Q: The target is the R subunit of the bacterial type I restriction enzyme EcoKI, and the binder is a nanobody.

Target sequence: MPDPWYYKGVKNAAKKVEIDLVAKIRKHTDDPKFIKLGDRLEKLREQHEQGLLNSIEFLKMLLELAKEAAAEKEVILEEEVDKGKAALTELFNGVKNTNTPVIVKRIVADIDDIVKIVRSDVWQNTTTGRKEVKKALRSVVCVKYKIKDKEVFDKAYNYIEQYY

Starting design: QVQLQESGGGLVQAGGSLRLSCAKSGRTLKIINMGWFRQAPGKEREFVAAISWDEGLTNYADSVKGRFTILRDKGMNTAYLQMNSLEPEDTAVYYCAAIEIDPRTKDNETFWGQGTQVTVSS

In silico complex, binder last:
Amino acid sequence: MPDPWYYKGVKNAAKKVEIDLVAKIRKHTDDPKFIKLGDRLEKLREQHEQGLLNSIEFLKMLLELAKEAAAEKEVILEEEVDKGKAALTELFNGVKNTNTPVIVKRIVADIDDIVKIVRSDVWQNTTTGRKEVKKALRSVVCVKYKIKDKEVFDKAYNYIEQYY
Amino acid sequence: QVQLQESGGGLVQAGGSLRLSCAKSGRTLKIINMGWFRQAPGKEREFVAAISWDEGLTNYADSVKGRFTILRDKGMNTAYLQMNSLEPEDTAVYYCAAIEIDPRTKDNETFWGQGTQVTVSS
């Protein structure tokens, strides 16, 4: 007999959403907003497992958490990249012979564009990912804009690694 | 103010029946599911039964299937647990629980009653 409380199709869908949510939350273990989302997920899982929450309502609430996690991740990513752009702008404002507002804006825009093209998910964690971003950064800073200062390059890279 | 109020507990002989009631007051939140848990001395709190508020779907622990029936009256914001064929092993404090959601924020919480004693004598 089908069990409408734990209907198998809905339970399986909820499990897939739960697994995806756990993976996303674990990527942001230091962020209080994601820690809060993790606590809420655990409460829902317990309510479902103990029998008080049926699978349809469990799935609905998991989907709401997934929407919140996606929205929070996008806000954080946009905020961090904006901070990175500001840091790069300040850095290149200090570079002699290339510190006009128009040139600095172009340098930062070119860096932003190329980094977003070449970066992979969690690129900071792999030698290959870091090498690709460094190569892209060299093509803009050193090759296109002729800025040969190693300290400027290293600072720019550190900002990209931190904020992108 | 008390959000969930249980009643109907007491002493009953084995084979007897009791009906527990759990009335919700304060109607600022939407009931999603209501249910009953019980805790016997020296044991952990265990699930007994639950009902979905809108659909009336039910869930029962294996130990009470066929003997207990959970019901709800949506108009009275009240859940009932009809307990038939009671056994001494059913002796416990019975707690009402509700999952409620704020429709504006979508936050949910579980609310618990204070518990009502059910004692089944042999």

How does this design sit on the target?

A: The structures are generated by a model, and every effect on binding is predicted from them rather than measured. Numbering is sequential along each chain and follows no antibody scheme.

The binder gathers around a target loop carrying Leu52. Binder Asn33 hydrogen-bonds to that leucine's backbone, while binder Phe37, Ala50 and Ile99 surround it. In CDR2, Ala50 and Asn59 lie against target Trp5, and Leu57 meets target Pro4. On the neighboring helices, target Met61 touches binder Ile32, and target Gln47 hydrogen-bonds to binder Thr110. This design is the first template, meaning the best so far, against which each round of swaps is judged.

Q: What does I32L+I99K do?

A: It makes binding far less likely, by the model. In the template, Ile32 in CDR1 meets target Met61, and Ile99 in CDR3 covers target Gln47, Leu52 and Leu53. The variant has no reliable pose. A charge beside two leucines is plausibly costly, but the swaps cannot be judged separately.

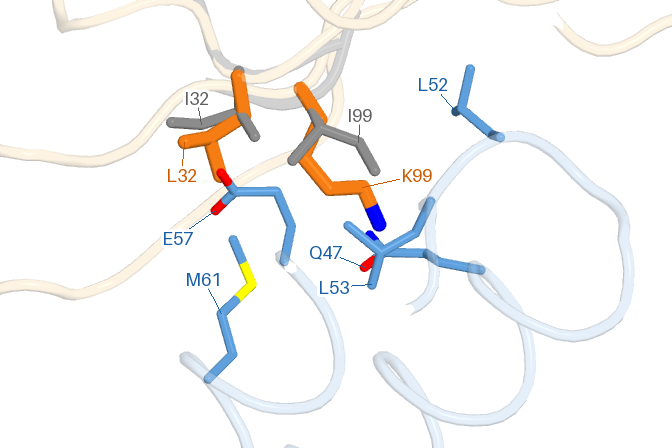
I32L+I99K laid onto the template's pose near target Gln47, Leu52, Leu53 and Met61, with old side chains gray, new ones orange and target residues blue. These views use one predicted model apiece and draw its polar contacts as dashes; the text goes by what most predictions agree on, which may be fewer bonds.

Q: How about A50Y+N108W?

A: This is a much poorer predicted binder. Ala50 fits against target Trp5 and Leu52, while Asn108 in CDR3 only grazes target Lys43, Leu44 and Gln47. Two large rings may crowd the interface, though the model cannot place them with confidence.

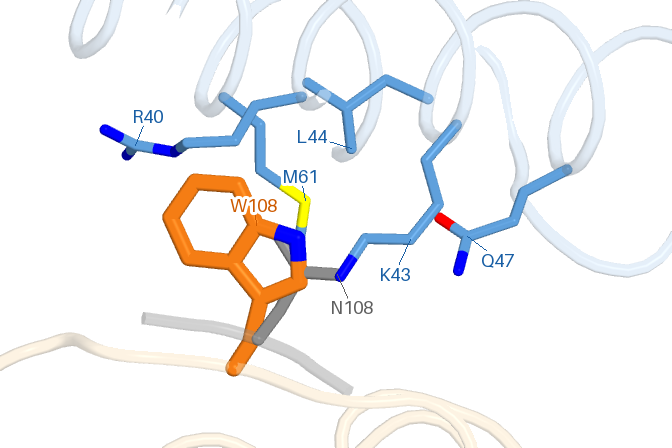
N108W overlaid on the template's pose near target Lys43, Leu44 and Gln47.

Q: And N59V alone?

A: It is predicted to impair binding severely. Asn59 rests against target Trp5, and with valine no dependable arrangement emerges. A hydrophobic residue might seem a natural neighbor for tryptophan, but asparagine's flat, polar amide may matter more.

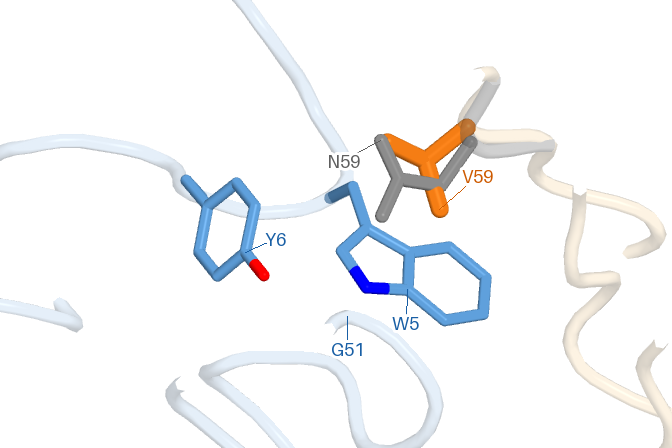
N59V overlaid on the template's pose beside target Trp5, Tyr6 and Gly51.

Q: What happens with N59L?

A: Leucine is also predicted to be very damaging, and the pose is uncertain. It branches where asparagine does, so a roughly similar outline beside target Trp5 seems insufficient without the amide.

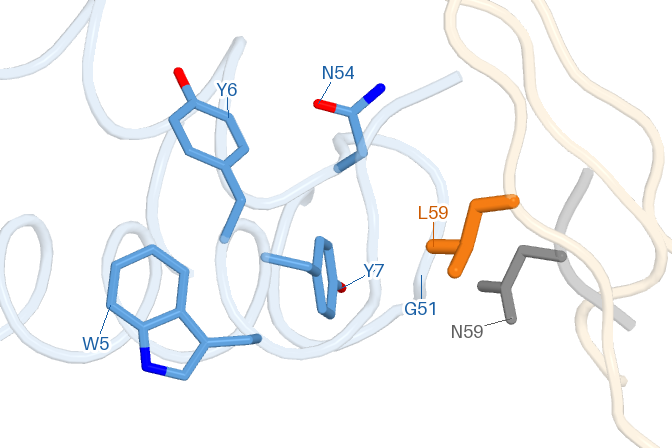
N59L beside target Trp5, Tyr6, Gly51 and Asn54.

Q: What comes of L57V+I99S?

A: Expect a much weaker binder. Valine shortens the side chain that reaches target Pro4, and serine removes most of the hydrocarbon facing target Leu52 and Leu53. Lost packing is a reasonable guess, with no trustworthy structure to confirm it.

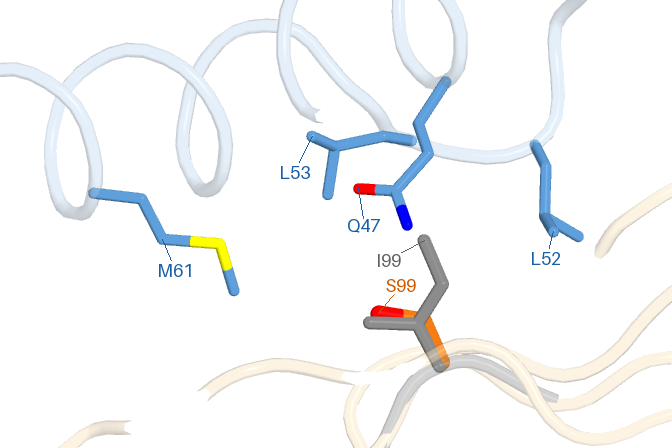
I99S overlaid on the template's pose near target Gln47, Leu52 and Leu53.

Q: How does N33W+L57Y fare?

A: By the model, it is far less likely to bind. Rings replace both the small residue bonded to the backbone of target Leu52 and the leucine beside target Pro4. Either could be too bulky, but their new contacts are unresolved.

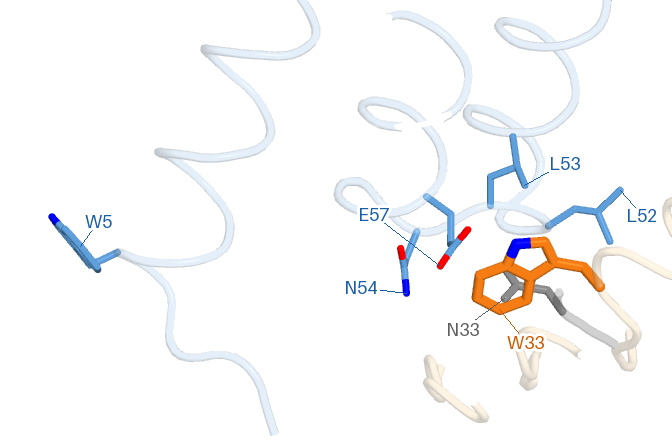
N33W among target Trp5, Leu52, Leu53 and Asn54.

Q: What about I32L+T110K?

A: The pair is predicted to impair binding greatly, and no convincing pose results. Leucine reshapes the side chain at target Met61, and a long lysine may not reproduce Thr110's hydrogen bond to target Gln47. I32L again has a partner, so its own effect is unknown.

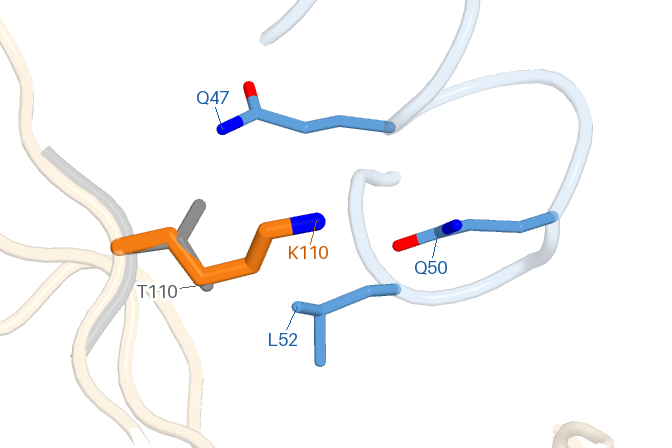
T110K overlaid on the template's pose near target Gln47, Gln50 and Leu52.

Q: And I32K+G35M?

A: That gives a far poorer predicted binder, with no clear placement. Lysine brings charge to the hydrophobic contact with target Met61. Gly35 in CDR1 only brushes target Leu52, but a light contact need not mean there is room for methionine.

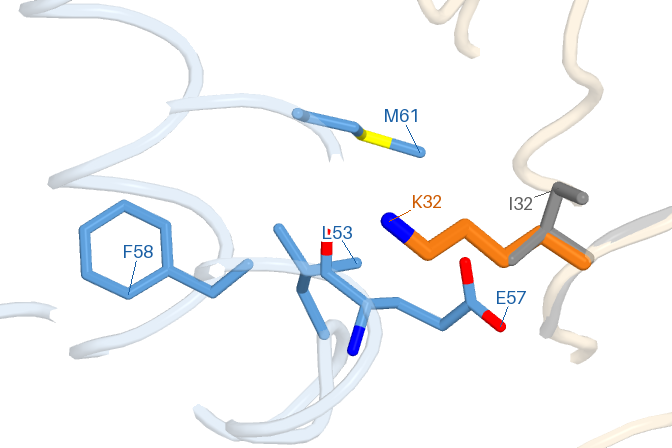
I32K overlaid on the template's pose near target Leu53, Glu57 and Met61.

Q: What does the round with A50K+I99L show?

A: It is predicted to be highly damaging. Lysine puts length and charge where alanine meets target Trp5 and Leu52, and leucine alters the branching on another side of Leu52. The first looks more disruptive, but that is an inference from a paired change without a reliable pose.

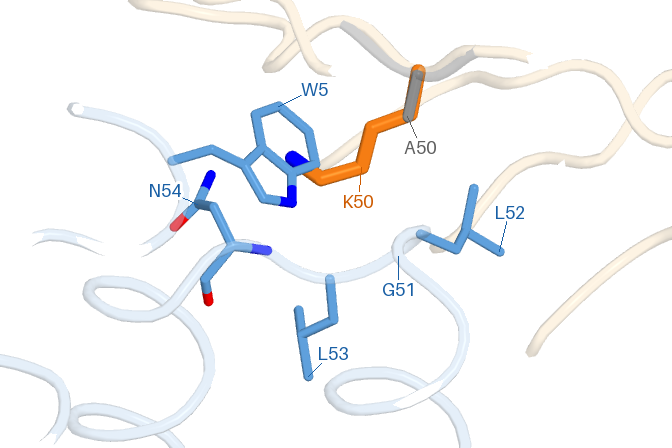
A50K overlaid on the template's pose near target Trp5, Gly51 and Leu52.

Q: And A50E+N108W?

A: This variant is expected to be a much weaker binder, and its contacts are uncertain. Glutamate, like tyrosine and lysine, may be too large for the space beside target Trp5 and Leu52. The tryptophan at binder position 108 could also contribute.

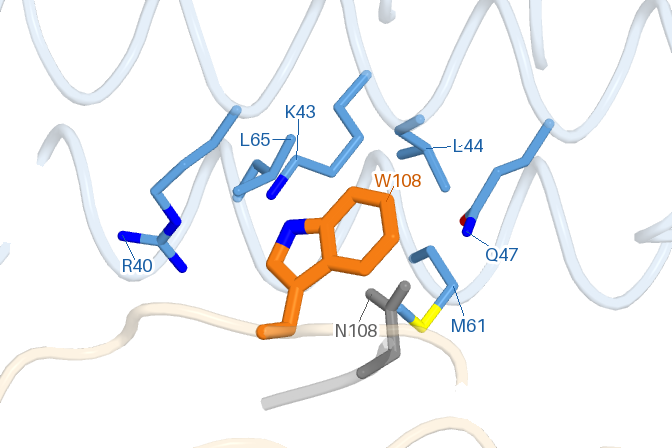
N108W near target Lys43, Leu44, Gln47 and Met61.

Q: What is the effect of G35F+N108Y?

A: Binding becomes far less likely, by the model. Both original residues touch the target lightly, one at Leu52 and the other around Gln47. Adding rings yields no credible complex, perhaps because the apparent gaps cannot hold them.

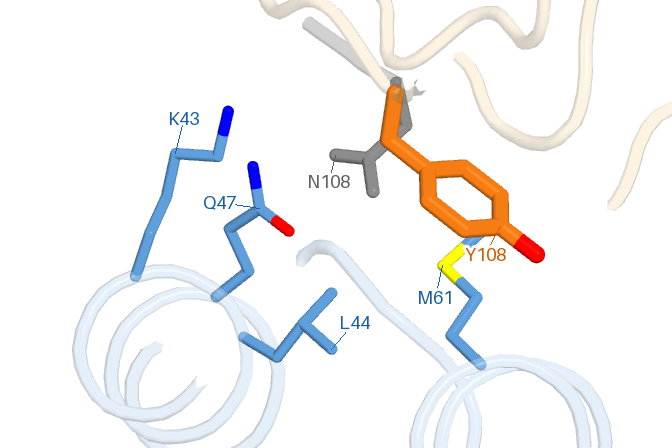
N108Y overlaid on the template's pose near target Lys43, Leu44, Gln47 and Met61.

Q: How does N59F turn out?

A: It is predicted to impair binding sharply. Phenylalanine could in principle stack with target Trp5, yet no dependable pose appears. Valine, leucine and phenylalanine differ in size but all lack the amide, which suggests that polarity matters here.

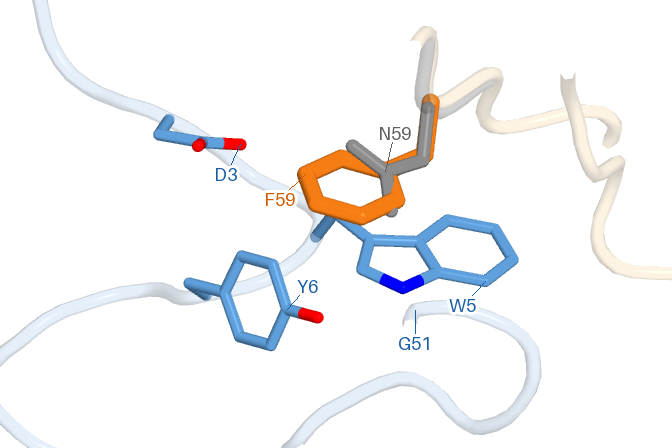
N59F overlaid on the template's pose beside target Trp5, Tyr6 and Gly51.

Q: What about D107P?

A: It is a poorer predicted binder, though the drop is smaller than in earlier rounds. Asp107 in CDR3 skims target Arg40, whereas proline makes no consistent contact. Binder Lys106 gains a salt bridge to target Glu64, which apparently does not offset the lost negative charge or the constrained backbone. The starting design is still the template.

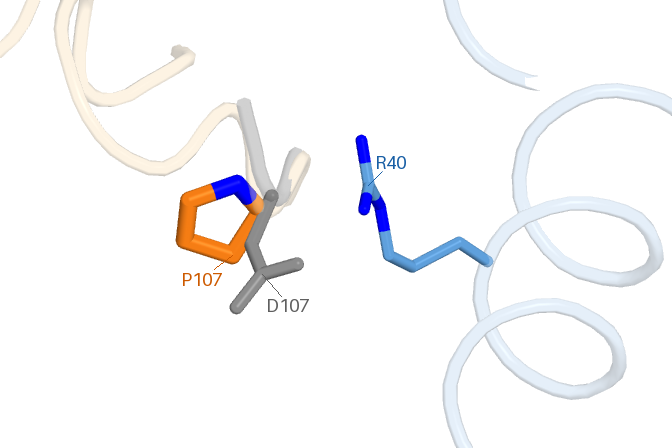
D107P near target Arg40, with the old binder laid onto the new pose.

Q: And N33S?

A: This swap is predicted to improve binding, and it joins the template. Serine keeps the hydrogen bond to the backbone of target Leu52, and binder Ser52 now rests against target Trp5. Making the same bond with a shorter side chain may let CDR2 settle closer.

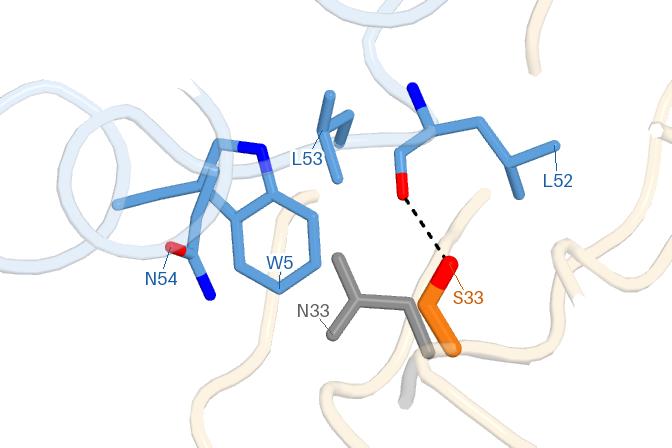
N33S beside target Trp5, Leu52, Leu53 and Asn54.

Q: What does S33G+S52N do?

A: It is predicted to be very damaging, so both serines stay. Glycine loses the bond to target Leu52, and binder Asn52 trades packing against target Trp5 for faint contact with target Asn54 and Glu57. Binder Ile32, Ala50 and Leu57 lose their contacts with target Met61, Trp5 and Pro4, respectively. Binder Glu55 gains a salt bridge to target Lys60, and binder Ala97 meets target Leu52, but the pattern suggests a shift into a poorer fit.

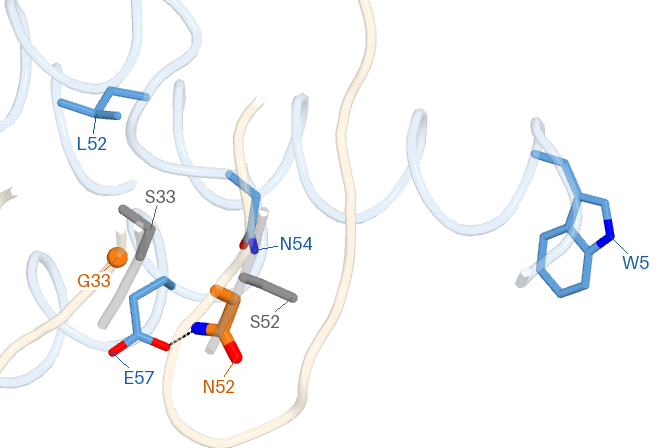
S33G+S52N near target Trp5, Leu52, Asn54 and Glu57.

Q: How about N108Q+E109D?

A: The result is expected to be a stronger binder, and it becomes the template. Asn108, which by now hydrogen-bonds to target Gln47, gives way to a longer glutamine that keeps this bond, reaches target Met61 and adds a backbone hydrogen bond with target Lys43. Glu109 only grazes target Lys43 and Gln47, while the shorter Asp109 lies against Lys43 and forms a salt bridge with it. Both swaps adjust length while keeping the chemistry, and neither can take sole credit.

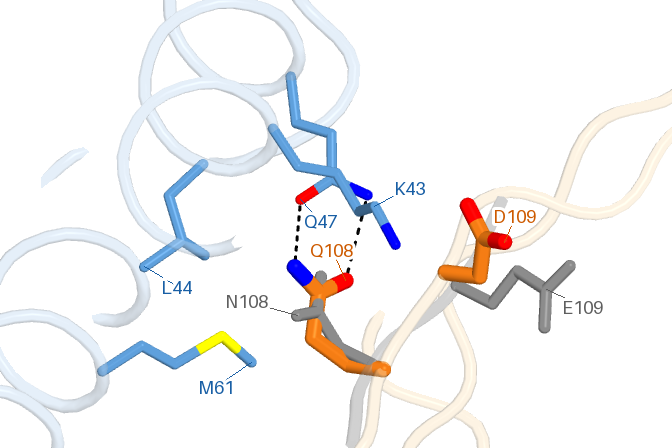
N108Q+E109D beside target Lys43, Leu44, Gln47 and Met61.

Q: What happens with A50T?

A: It is a much poorer predicted binder, so alanine stays. Threonine keeps contact with target Leu52 and hydrogen-bonds to its backbone, but loses target Trp5. Binder Ser52 also leaves Trp5, and binder Ile32 parts from target Glu57 and Met61. New contacts form, binder Ala97 with target Leu52 and a salt bridge from binder Asp107 to target Lys36, without compensating. Even modest extra bulk here seems to displace the surrounding interface.

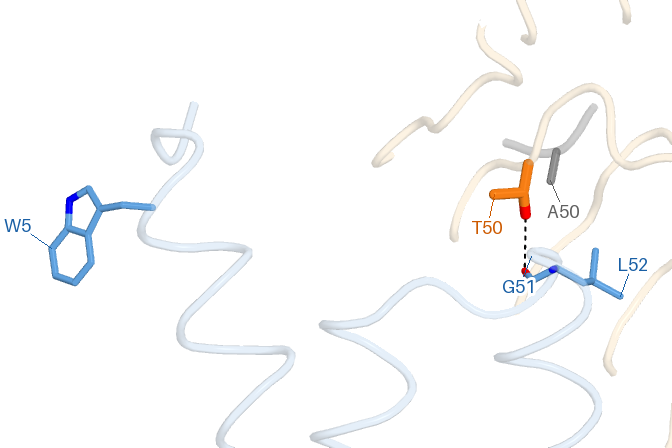
A50T beside target Trp5, Gly51 and Leu52.

Q: Which design comes out best overall?

A: The one carrying N33S+N108Q+E109D. By the model, it is far more likely to bind than the start, and its interface is confidently predicted.

Final design: QVQLQESGGGLVQAGGSLRLSCAKSGRTLKIISMGWFRQAPGKEREFVAAISWDEGLTNYADSVKGRFTILRDKGMNTAYLQMNSLEPEDTAVYYCAAIEIDPRTKDQDTFWGQGTQVTVSS

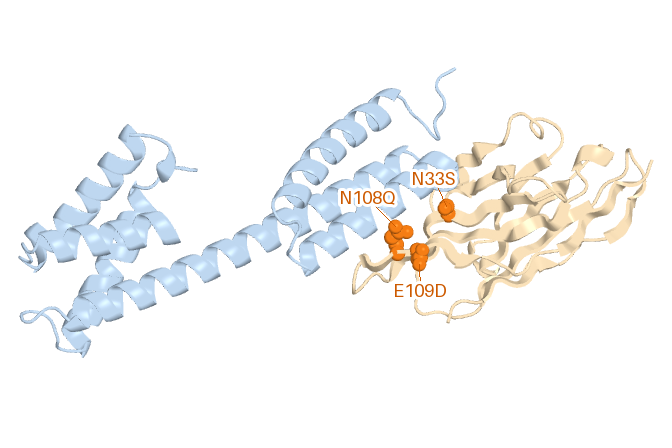
The whole final complex, with the target pale blue, the binder pale orange and the side chains changed by N33S+N108Q+E109D as orange spheres.

Q: What does this target want from a binder?

A: The predictions favor a close fit around target Leu52 and Trp5, built from small binder residues: serine at 33 to bond with the loop's backbone, alanine at 50 and serine at 52. Binder position 59 favors asparagine, which in the final design both touches target Trp5 and hydrogen-bonds to the backbone of target Gly51, a bond that hydrophobic side chains cannot make.

Around that center, the favored design keeps hydrophobic Ile32, Leu57 and Ile99, along with framework Phe37 and Phe47, whose replacement is untested. Toward the target helix bearing Lys43 and Gln47, the predictions favor polar CDR3 residues of suitable reach: Gln108 and Thr110 for hydrogen bonds, and Asp109 for a salt bridge.

They argue against enlarging binder Ala50, making position 59 hydrophobic or putting proline at 107. Less certainly, since the swaps come in pairs, they disfavor charge at hydrophobic contacts, glycine at 33 and large rings at 33, 35 or 108. A new salt bridge or hydrogen bond appears useful only when the packing around target Trp5, Leu52 and Met61 survives.